A binder for this site on the sporulation protein YabP from Eubacteriales faces a mixed chemical problem. Exposed strands offer backbone hydrogen-bonding groups, hydrophobic side chains lie next to acidic ones, and a short helical stretch near the C-terminus adds more hydrophobic surface. Covering the nonpolar parts risks stripping water from the polar ones without giving them new partners.

Target sequence, possibly a single domain of the protein: MEDKVNSNTHHRLVINDRERVSITGVTDVISFDTDAVIIETEMGTLTIKGMDLHVNRLNLDKEELDLDGQIDSLEYSDGARYGSKGSWMSKLFG

Starting binder, a 122-residue nanobody: QVQLQESGGGLVQAGGSLRLSCAASGNNFIILRMGWYRQAPGKERELVAGIRYGGKAEYADSVKGRFTISRDNAKNTVYLQMNSLKPEDTAVYYCAVRALDFSRGNRTTPYWGQGTQVTVSS

A model of the two together, with the target as the first chain:
């Protein structure tokens, strides 16, 4: 039957020295600021918080993102917020 | 930085069609989301349609079924096909993008076009 769950086989996250992060399975970048990065991945929404965050490389066709900075936390959440009716398009330009 | 060039506006009779185009140009950026807003005299600017890099689109209720947004990622260009136009669609239409702009602190940044007039006459 199905013995391979649709788990992290396409999504990888590698953190070096809490300073360099390489991410695959990146399907969208919701926002990128110096203290917070929100991205969509194949395995859910990923929020990265820190300081002096910046993009080294982004290729959405290959679903790859490399970033640098001081990493404080990384948190996954499912894309559906409880009871939220906010369209992602309603926040297009905030 | 990103510069937006809109085209395709004009005067059209009710029931007619127009296709708006907006090309993004510049250095060191990646366009994440693109879309169209409009503003009629005396009204607030409203989102008409938007589209993500991967092609997922969303529309204002007032234009669903009549307008279609699409994008060409290789050309950094967004299109708005406007069919069955009504006098109520008369407005200045603004192209808008949210880009990852490496020349402006490597942050997601909104950019706006200067607007193109669409006038739908009876």
């Amino acid at each position: 039957m199905e013995d391979k769950v649709n788990s992290n086989t396409h999504h990888r996250l590698v953190i070096n020295d809490r300073e360099r992060v390489s991410i695959t399975g990146v399907t969208d970048v919701i926002s990128f600021d110096t203290d917070a990065v929100i991205i969509e991945t194949e395995m859910g929404t990923l929020t990265i918080k820190g300081m002096d965050l910046h993009v080294n490389r982004l290729n959405l066709d290959k679903e790859e993102l490399d970033l640098d900075g001081q990493i404080d936390s990384l948190e996954y959440s499912d894309g559906a917020r409880y009871g939220s009716k906010g369209s992602w398009m309603s926040k297009l330009f905030g | 930085q990103v510069q937006l060039q809109e085209s395709g506006g004009g005067l059209v009779q009710a029931g007619g069609s127009l296709r708006l185009s907006c090309a993004a140009s510049g250095n060191n950026f990646i366009i994440l989301r693109m879309g169209w807003y409009r503003q009629a005299p005396g009204k607030e600017r409203e989102l008409v349609a938007g589209i993500r890099y991967g092609g997922k689109a969303e529309y204002a209720d007032s234009v669903k079924g009549r307008f279609t947004i699409s994008r060409d990622n290789a050309k950094n260009t967004v299109y708005l096909q406007m069919n069955s136009l009504k006098p109520e669609d008369t407005a200045v239409y603004y192209c808008a993008v949210r880009a990852l702009d490496f020349s402006r602190g490597n942050r997601t940044t909104p950019y706006w076009g200067q607007g193109t007039q669409v006038t739908v006459s009876s």

Numbering runs sequentially along each chain, not by an antibody scheme. All structures and binding outcomes here are computed, and none is measured. Each round mutates the working design, the best so far, and is compared with it.

At the start, the binder's CDR3 loop lies against the target strands around Phe32 and Val55, CDR1 and CDR2 reach the target's Asp28, Leu58 and Asp61, and framework residues meet the target's Met89 and Phe93.

## Round 1: E58A and L100R

In the E58A, L100R variant, the binder's predicted hold on the target is weaker. Beforehand, the binder's Glu58 rests against target Met89, and its Leu100 against target Phe32, Val55 and Leu58. The variant cannot be placed reliably, so its contacts are unknown. Putting a charge into that hydrophobic cluster is a plausible cause, though not an isolated one.

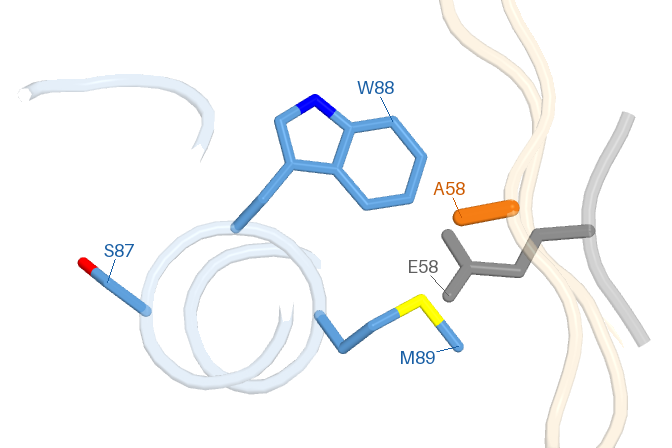
E58A near target Ser87, Trp88 and Met89, with the old side chain gray, the new one orange and target residues blue. The close-ups each come from a single predicted structure, whose polar contacts are dashed; only those that persist from model to model count as bonds in the text.

## Round 2: A96G, L100R and N106T

With A96G, L100R and N106T, the binder is predicted to hold the target less firmly. Its Arg100 contacts target Phe32 and hydrogen-bonds to that backbone, but lacks leucine's reach to Val55 and Leu58. Binder residue 106 leaves target His54 and Val55 for Thr34, while binder Gly96 only grazes target Phe93. The new backbone bonds apparently fail to repay the lost coverage.

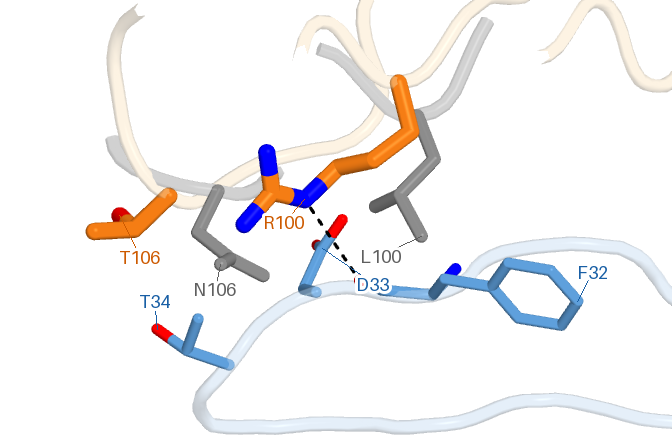
L100R and N106T near target Phe32, Asp33 and Thr34, with the old binder laid onto the new pose.

## Round 3: R98Y and N106S

The predicted binding verdict for R98Y with N106S is an improvement. The binder's Ser106 keeps asparagine's contacts with target His54 and Val55, adds Phe32, and hydrogen-bonds to the Val55 backbone. Binder residue 98 moves from target Phe93 to Leu92. A compact hydroxyl beside a strand and a ring beside a leucine could both help. The working design takes both mutations.

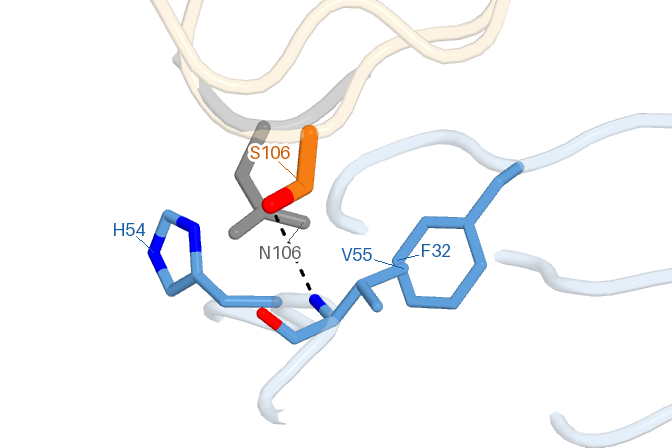
N106S beside target Phe32, His54 and Val55.

## Round 4: M34W, Y53M and G105L

According to the prediction, the M34W, Y53M, G105L variant binds worse than the working design. Binder Met53 still touches target Leu60 but loses tyrosine's contact and hydrogen bond with Asp61. Binder Leu105 gives up glycine's backbone bond to target His54, and binder Trp34 finds no lasting partner. Polar bonds seem to be traded for unused bulk.

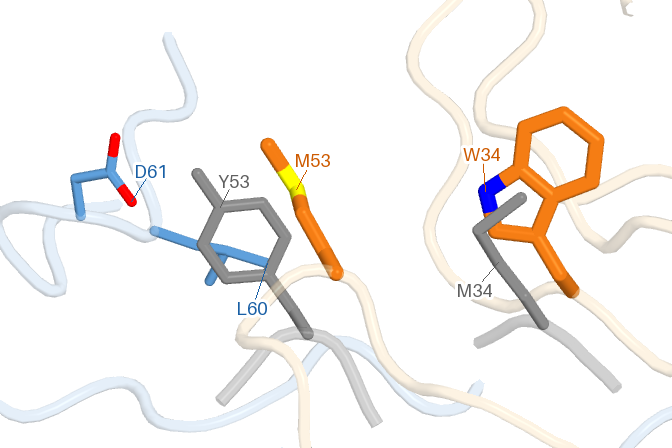
Y53M and M34W, with target Leu60 and Asp61.

## Round 5: I30F

With I30F, the binder is predicted to grip the target better. Its Ile30 in CDR1 touches target Leu58, whereas phenylalanine spans both Leu58 and Leu60. Wider hydrophobic coverage is the likely benefit, even though binder Trp112 loses contact with target Phe93. Phe30 joins the working design.

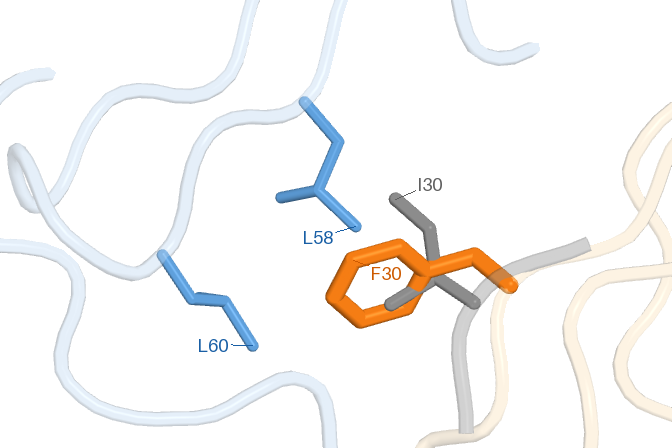
I30F beside target Leu58 and Leu60.

## Round 6: E58Y

E58Y is predicted to be binding-neutral. The binder's Glu58 in CDR2 hydrogen-bonds to target Trp88 and leans on Met89, and tyrosine keeps only the Met89 contact. That bond appears dispensable, perhaps because water competes for it. Glu58 stays.

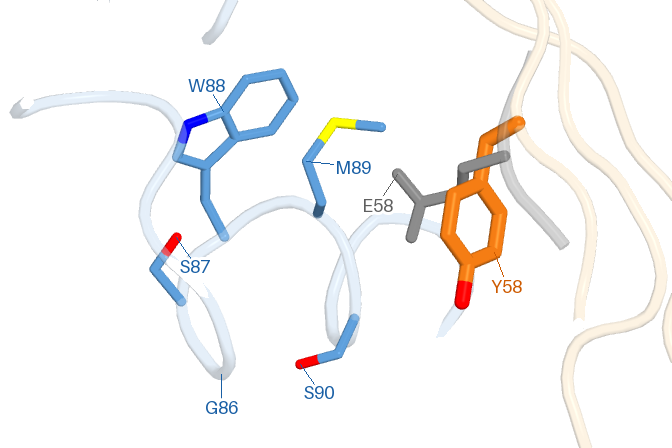
E58Y beside the target segment from Gly86 to Ser90.

## Round 7: R52K, G54N and G105P

In the R52K, G54N, G105P variant, the predicted hold is stronger. Binder Lys52 preserves arginine's salt bridge to target Asp28 and its contact with Trp88. Binder Asn54 brushes target Thr27, and binder Pro105 settles against target Thr34. Nearby, the binder's Arg104 gains target His54 and a salt bridge to Asp68. Proline may brace CDR3 usefully, but no mutation is tested alone. All three are carried forward.

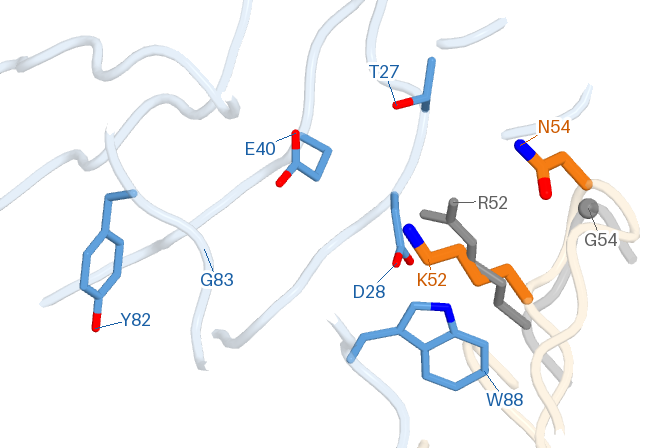
R52K and G54N, with target residues including Thr27, Asp28 and Trp88.

## Round 8: K52R

With K52R, the binder is predicted to hold the target just as firmly. Either side chain pairs with target Asp28 and lies against Trp88, so the two cations seem interchangeable. This suggests that the previous gain comes from G54N, G105P or both. Lys52 stays.

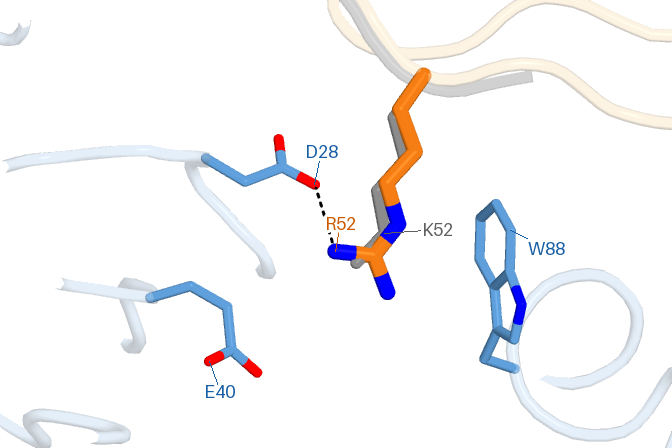
K52R near target Asp28, Glu40 and Trp88.

## Round 9: F30L, D101I and P110D

For F30L, D101I and P110D together, the predicted verdict is steady. Binder Leu30 still covers target Leu58 and Leu60. Binder residue 101 loses a faint touch on target Val55, and residue 110 loses target Phe93. The binder's Tyr98 gains a bond to the target Ile30 backbone, while its Arg107 loses the salt bridge to target Asp33. These changes may cancel, and none is kept.

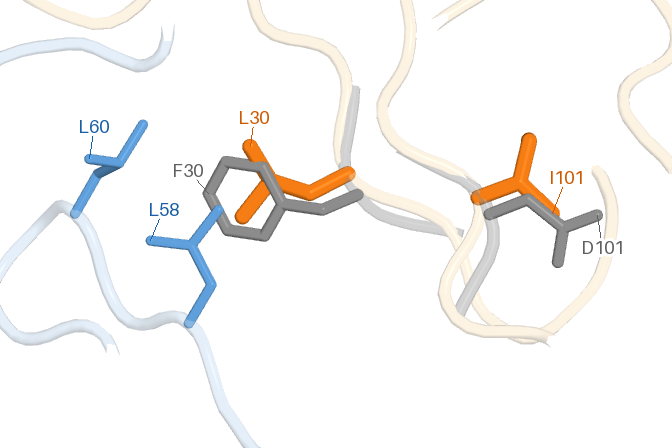
F30L and D101I, with target Leu58 and Leu60.

## Round 10: E58L

According to the prediction, E58L binds no differently from the working design. Leucine at this binder position keeps glutamate's contacts with target Trp88 and Met89 and drops a hydrogen bond to Ser87. As with tyrosine, the charge seems unnecessary in this pose. Glu58 remains.

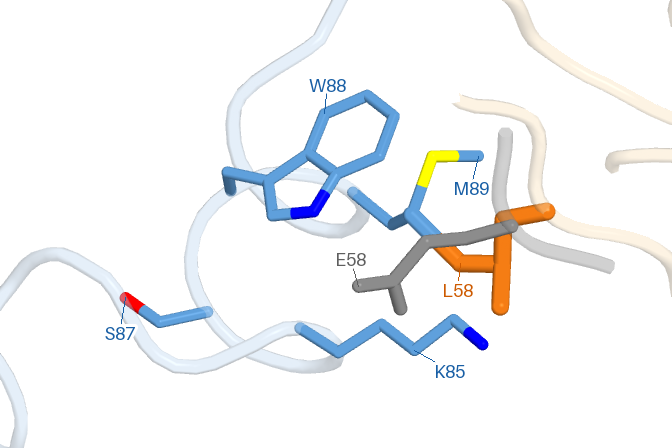
E58L near target Lys85, Ser87, Trp88 and Met89.

## Round 11: F30L and P110D

With F30L and P110D, the binder's modelled grip is about the same. Its Leu30 now reaches target Leu58 but not Leu60, and its Asp110 again lacks a partner. Binder Tyr98 once more bonds to the target Ile30 backbone, which may compensate. Covering Leu60 is evidently not the whole explanation at binder position 30. Neither mutation is adopted.

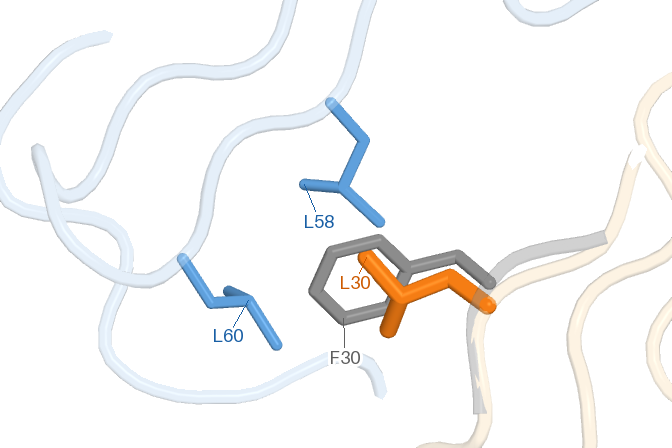
F30L beside target Leu58 and Leu60.

## Round 12: F102Y

F102Y is neutral for predicted binding. The binder's Phe102 in CDR3 touches target Val55 and Leu58. Tyrosine keeps Val55, loses Leu58 and gains a backbone hydrogen bond with target His54, apparently an even exchange. Phe102 stays.

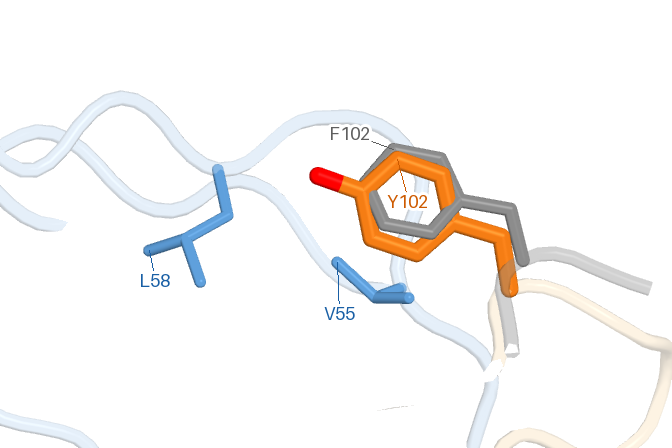
F102Y beside target Val55 and Leu58.

## Round 13: Y59V and F102Y

In the Y59V, F102Y variant, the predicted hold is unchanged. Binder residue 59 has no persistent target contact in either form. Binder Tyr102 again keeps target Val55 and loses Leu58, this time without the His54 bond, so that Leu58 contact seems to matter little. The working design stands.

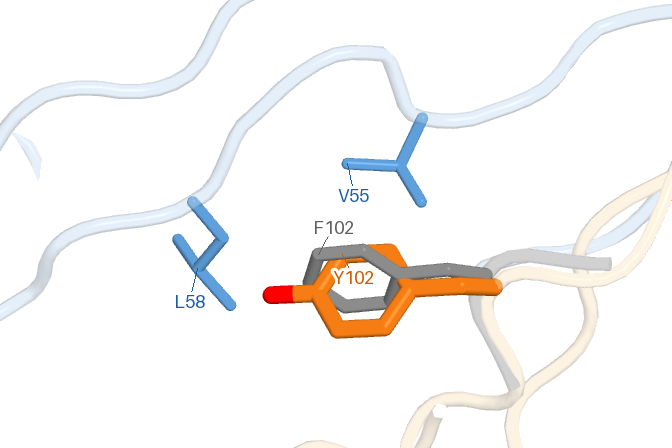
F102Y, as modelled in this variant, with target Val55 and Leu58.

## Round 14: G50W, K52V and S106Y

With G50W, K52V and S106Y, the binder is expected to hold the target less firmly. Its Val52 touches target Asp28 but cannot form a salt bridge. Its Tyr106 keeps target His54 and Val55 but loses Phe32 and the Val55 backbone bond, and its Arg104 parts from target Asp68. Binder Trp50 gains firmer contact with target Met89, apparently too little to offset these losses.

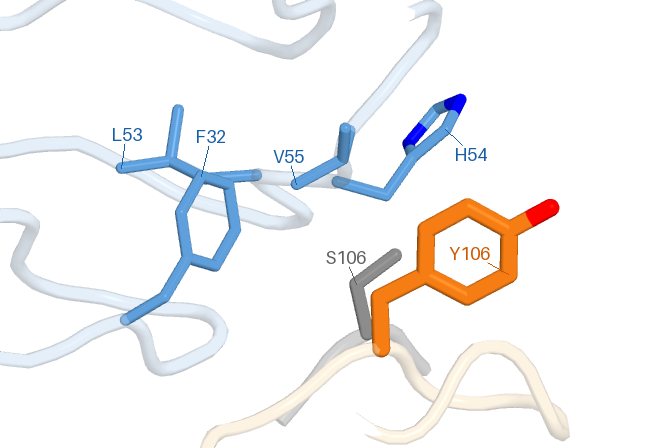
S106Y near target Phe32, Leu53, His54 and Val55.

## Round 15: S103G, R104P and P110D

The computed verdict on S103G, R104P and P110D is improved binding. The pose shifts, and binder residue 110 leaves target Phe93: as aspartate, it hydrogen-bonds to Ser87 and to the backbone of Trp88 and Met89. A carboxylate suits the free amide groups at the start of a helix. The binder's Tyr37 also engages target Trp88, and its Lys52 gains Phe93.

Binder residue 103 remains out of contact, while Pro104 gives up arginine's bonds to target His54, Asn56 and Asp68. Since Asp110 finds no partner in rounds 9 and 11, the glycine and proline may reshape CDR3 so that it can. All three enter the working design.

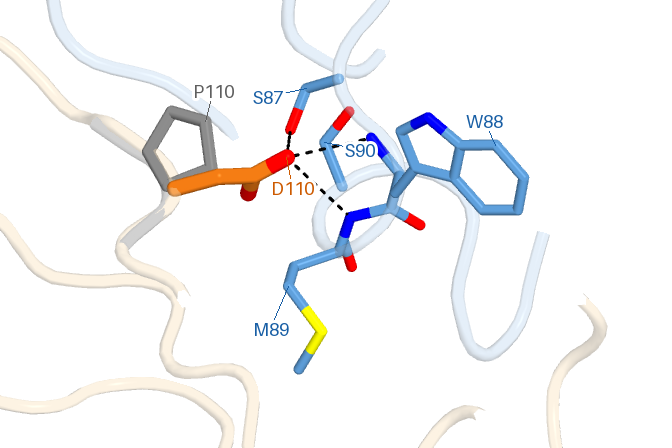
P110D with target Ser87, Trp88, Met89 and Ser90, the old binder laid onto the new pose.

## Round 16: G35R, R107W and T108R

According to the prediction, the G35R, R107W, T108R variant binds far worse than the working design. The binder's Thr108 normally lies along target Ser31 and Phe32, bonding to the Phe32 backbone and to Ser84; arginine keeps none of this. Binder Trp107 forfeits the salt bridge to target Asp33. Binder Arg35 reaches target Leu92 and Phe93 in a shifted pose, but losing the strand pairing probably outweighs that.

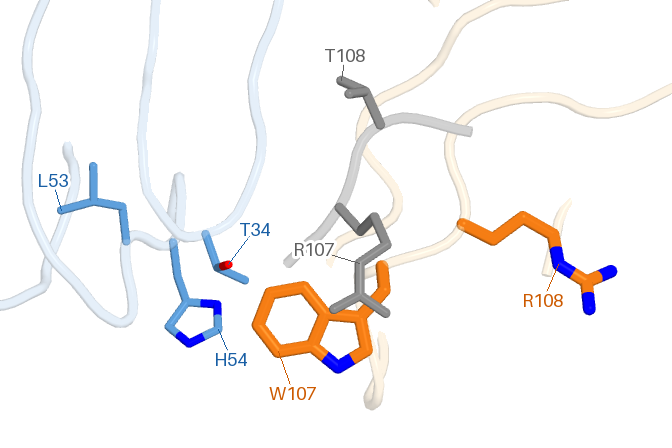
R107W and T108R with target Thr34, Leu53 and His54, the old binder laid onto the new pose.

## Round 17: Y53I, L100P and F102W

With Y53I, L100P and F102W, the predicted grip is far worse, and no trustworthy pose emerges. The mutations replace the binder's Tyr53, bonded to target Asp61, its Leu100, against target Phe32 and Val55, and its Phe102, against Val55. Proline may also distort CDR3, but the blame cannot be divided.

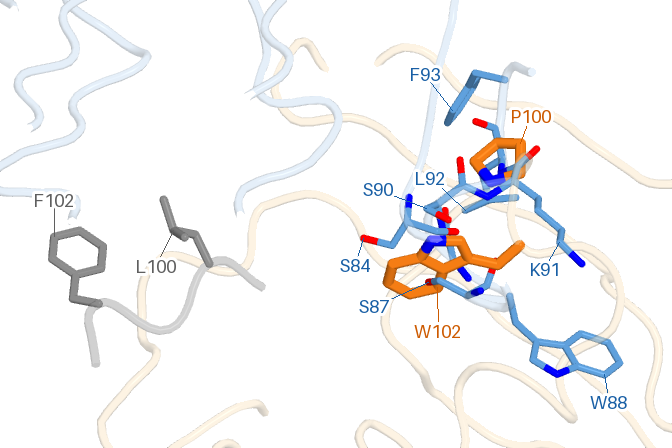
F102W and L100P with target Ser84 and Ser87 through Phe93, the variant laid onto the earlier design's pose.

## Round 18: K52A, F102M and S106V

Together, K52A, F102M and S106V are a predicted loss for binding. Binder Ala52 loses the salt bridge to target Asp28 and the contact with Phe93. Binder Val106 keeps serine's neighbors but not its bond to the target Val55 backbone, while binder Met102 still touches Val55. As in round 14, the missing polar links are the likely cost.

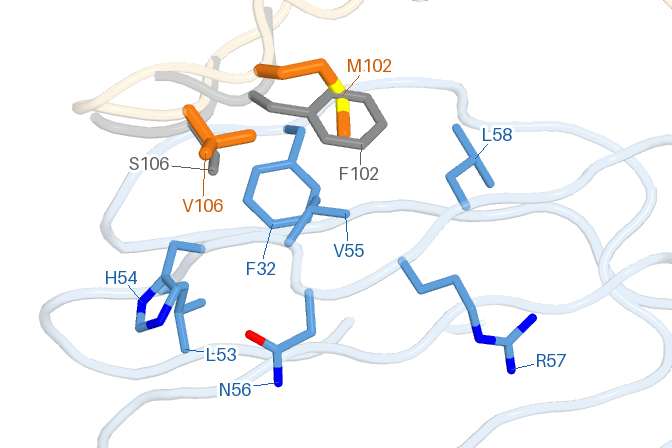
S106V and F102M near target Phe32 and Leu53 through Leu58.

## Round 19: K56Q and V97L

In the K56Q, V97L variant, the predicted hold is far weaker. Binder residue 56 loses target Phe93, and binder residue 97 loses a glancing touch on target Met89. The pose shifts, separating the binder's Tyr37 from target Trp88 and its Lys52 from Phe93. The direct contacts hardly explain so large a drop, so the wider rearrangement may be responsible.

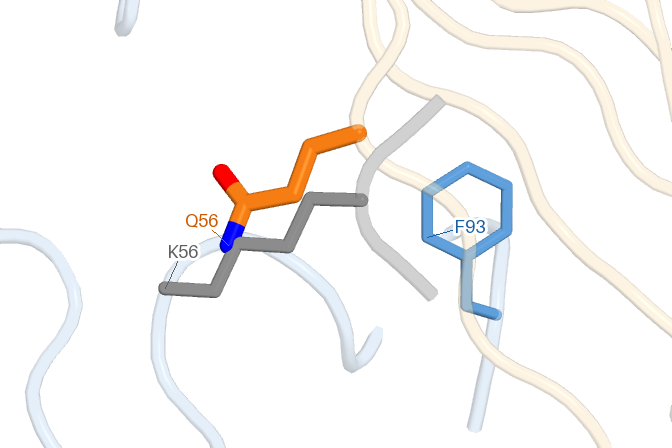
K56Q beside target Phe93.

## What this target asks of a binder

The best design overall is that of round 15, carrying I30F, R52K, G54N, R98Y, S103G, R104P, G105P, N106S and P110D. It is predicted to bind far better than the starting nanobody, with a confidently modelled interface.

Final sequence: QVQLQESGGGLVQAGGSLRLSCAASGNNFFILRMGWYRQAPGKERELVAGIKYNGKAEYADSVKGRFTISRDNAKNTVYLQMNSLKPEDTAVYYCAVYALDFGPPSRTTDYWGQGTQVTVSS

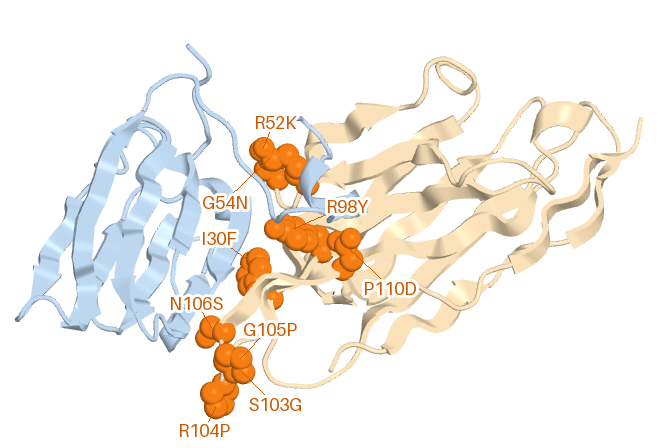
The final complex, with the target pale blue, the binder pale orange and side chains that differ from the start as orange spheres.

The predictions favor hydrophobic cover over the target's strands: binder Leu100 against target Phe32 and Val55, a phenylalanine or tyrosine at binder position 102, and binder Phe30 over target Leu58 and Leu60, where leucine may also serve. They favor small hydroxyl residues alongside, with binder Ser106 and Thr108 bonding to the backbones of target Val55 and Phe32, respectively.

For the target's acids, the models favor lysine or arginine at binder position 52 facing Asp28, and binder Tyr53 facing Asp61. Binder Arg107 pairs with target Asp33, though round 9 suggests that this bridge can be spared. At the target helix, they favor binder Asp110 together with Gly103 and Pro104, supported by binder Tyr37 and Tyr98, with binder Lys56 against target Phe93. Binder positions 58 and 59 appear tolerant, at least in the earlier pose.

The predictions argue against arginine or proline at binder position 100, uncharged residues at 52, larger residues in place of Ser106 or Thr108, and the pairing of K56Q with V97L. These warnings come from combined mutations, so each is an inference. Overall, the models prefer covering the target's hydrophobic patches while preserving partners for the backbone groups and acids beside them.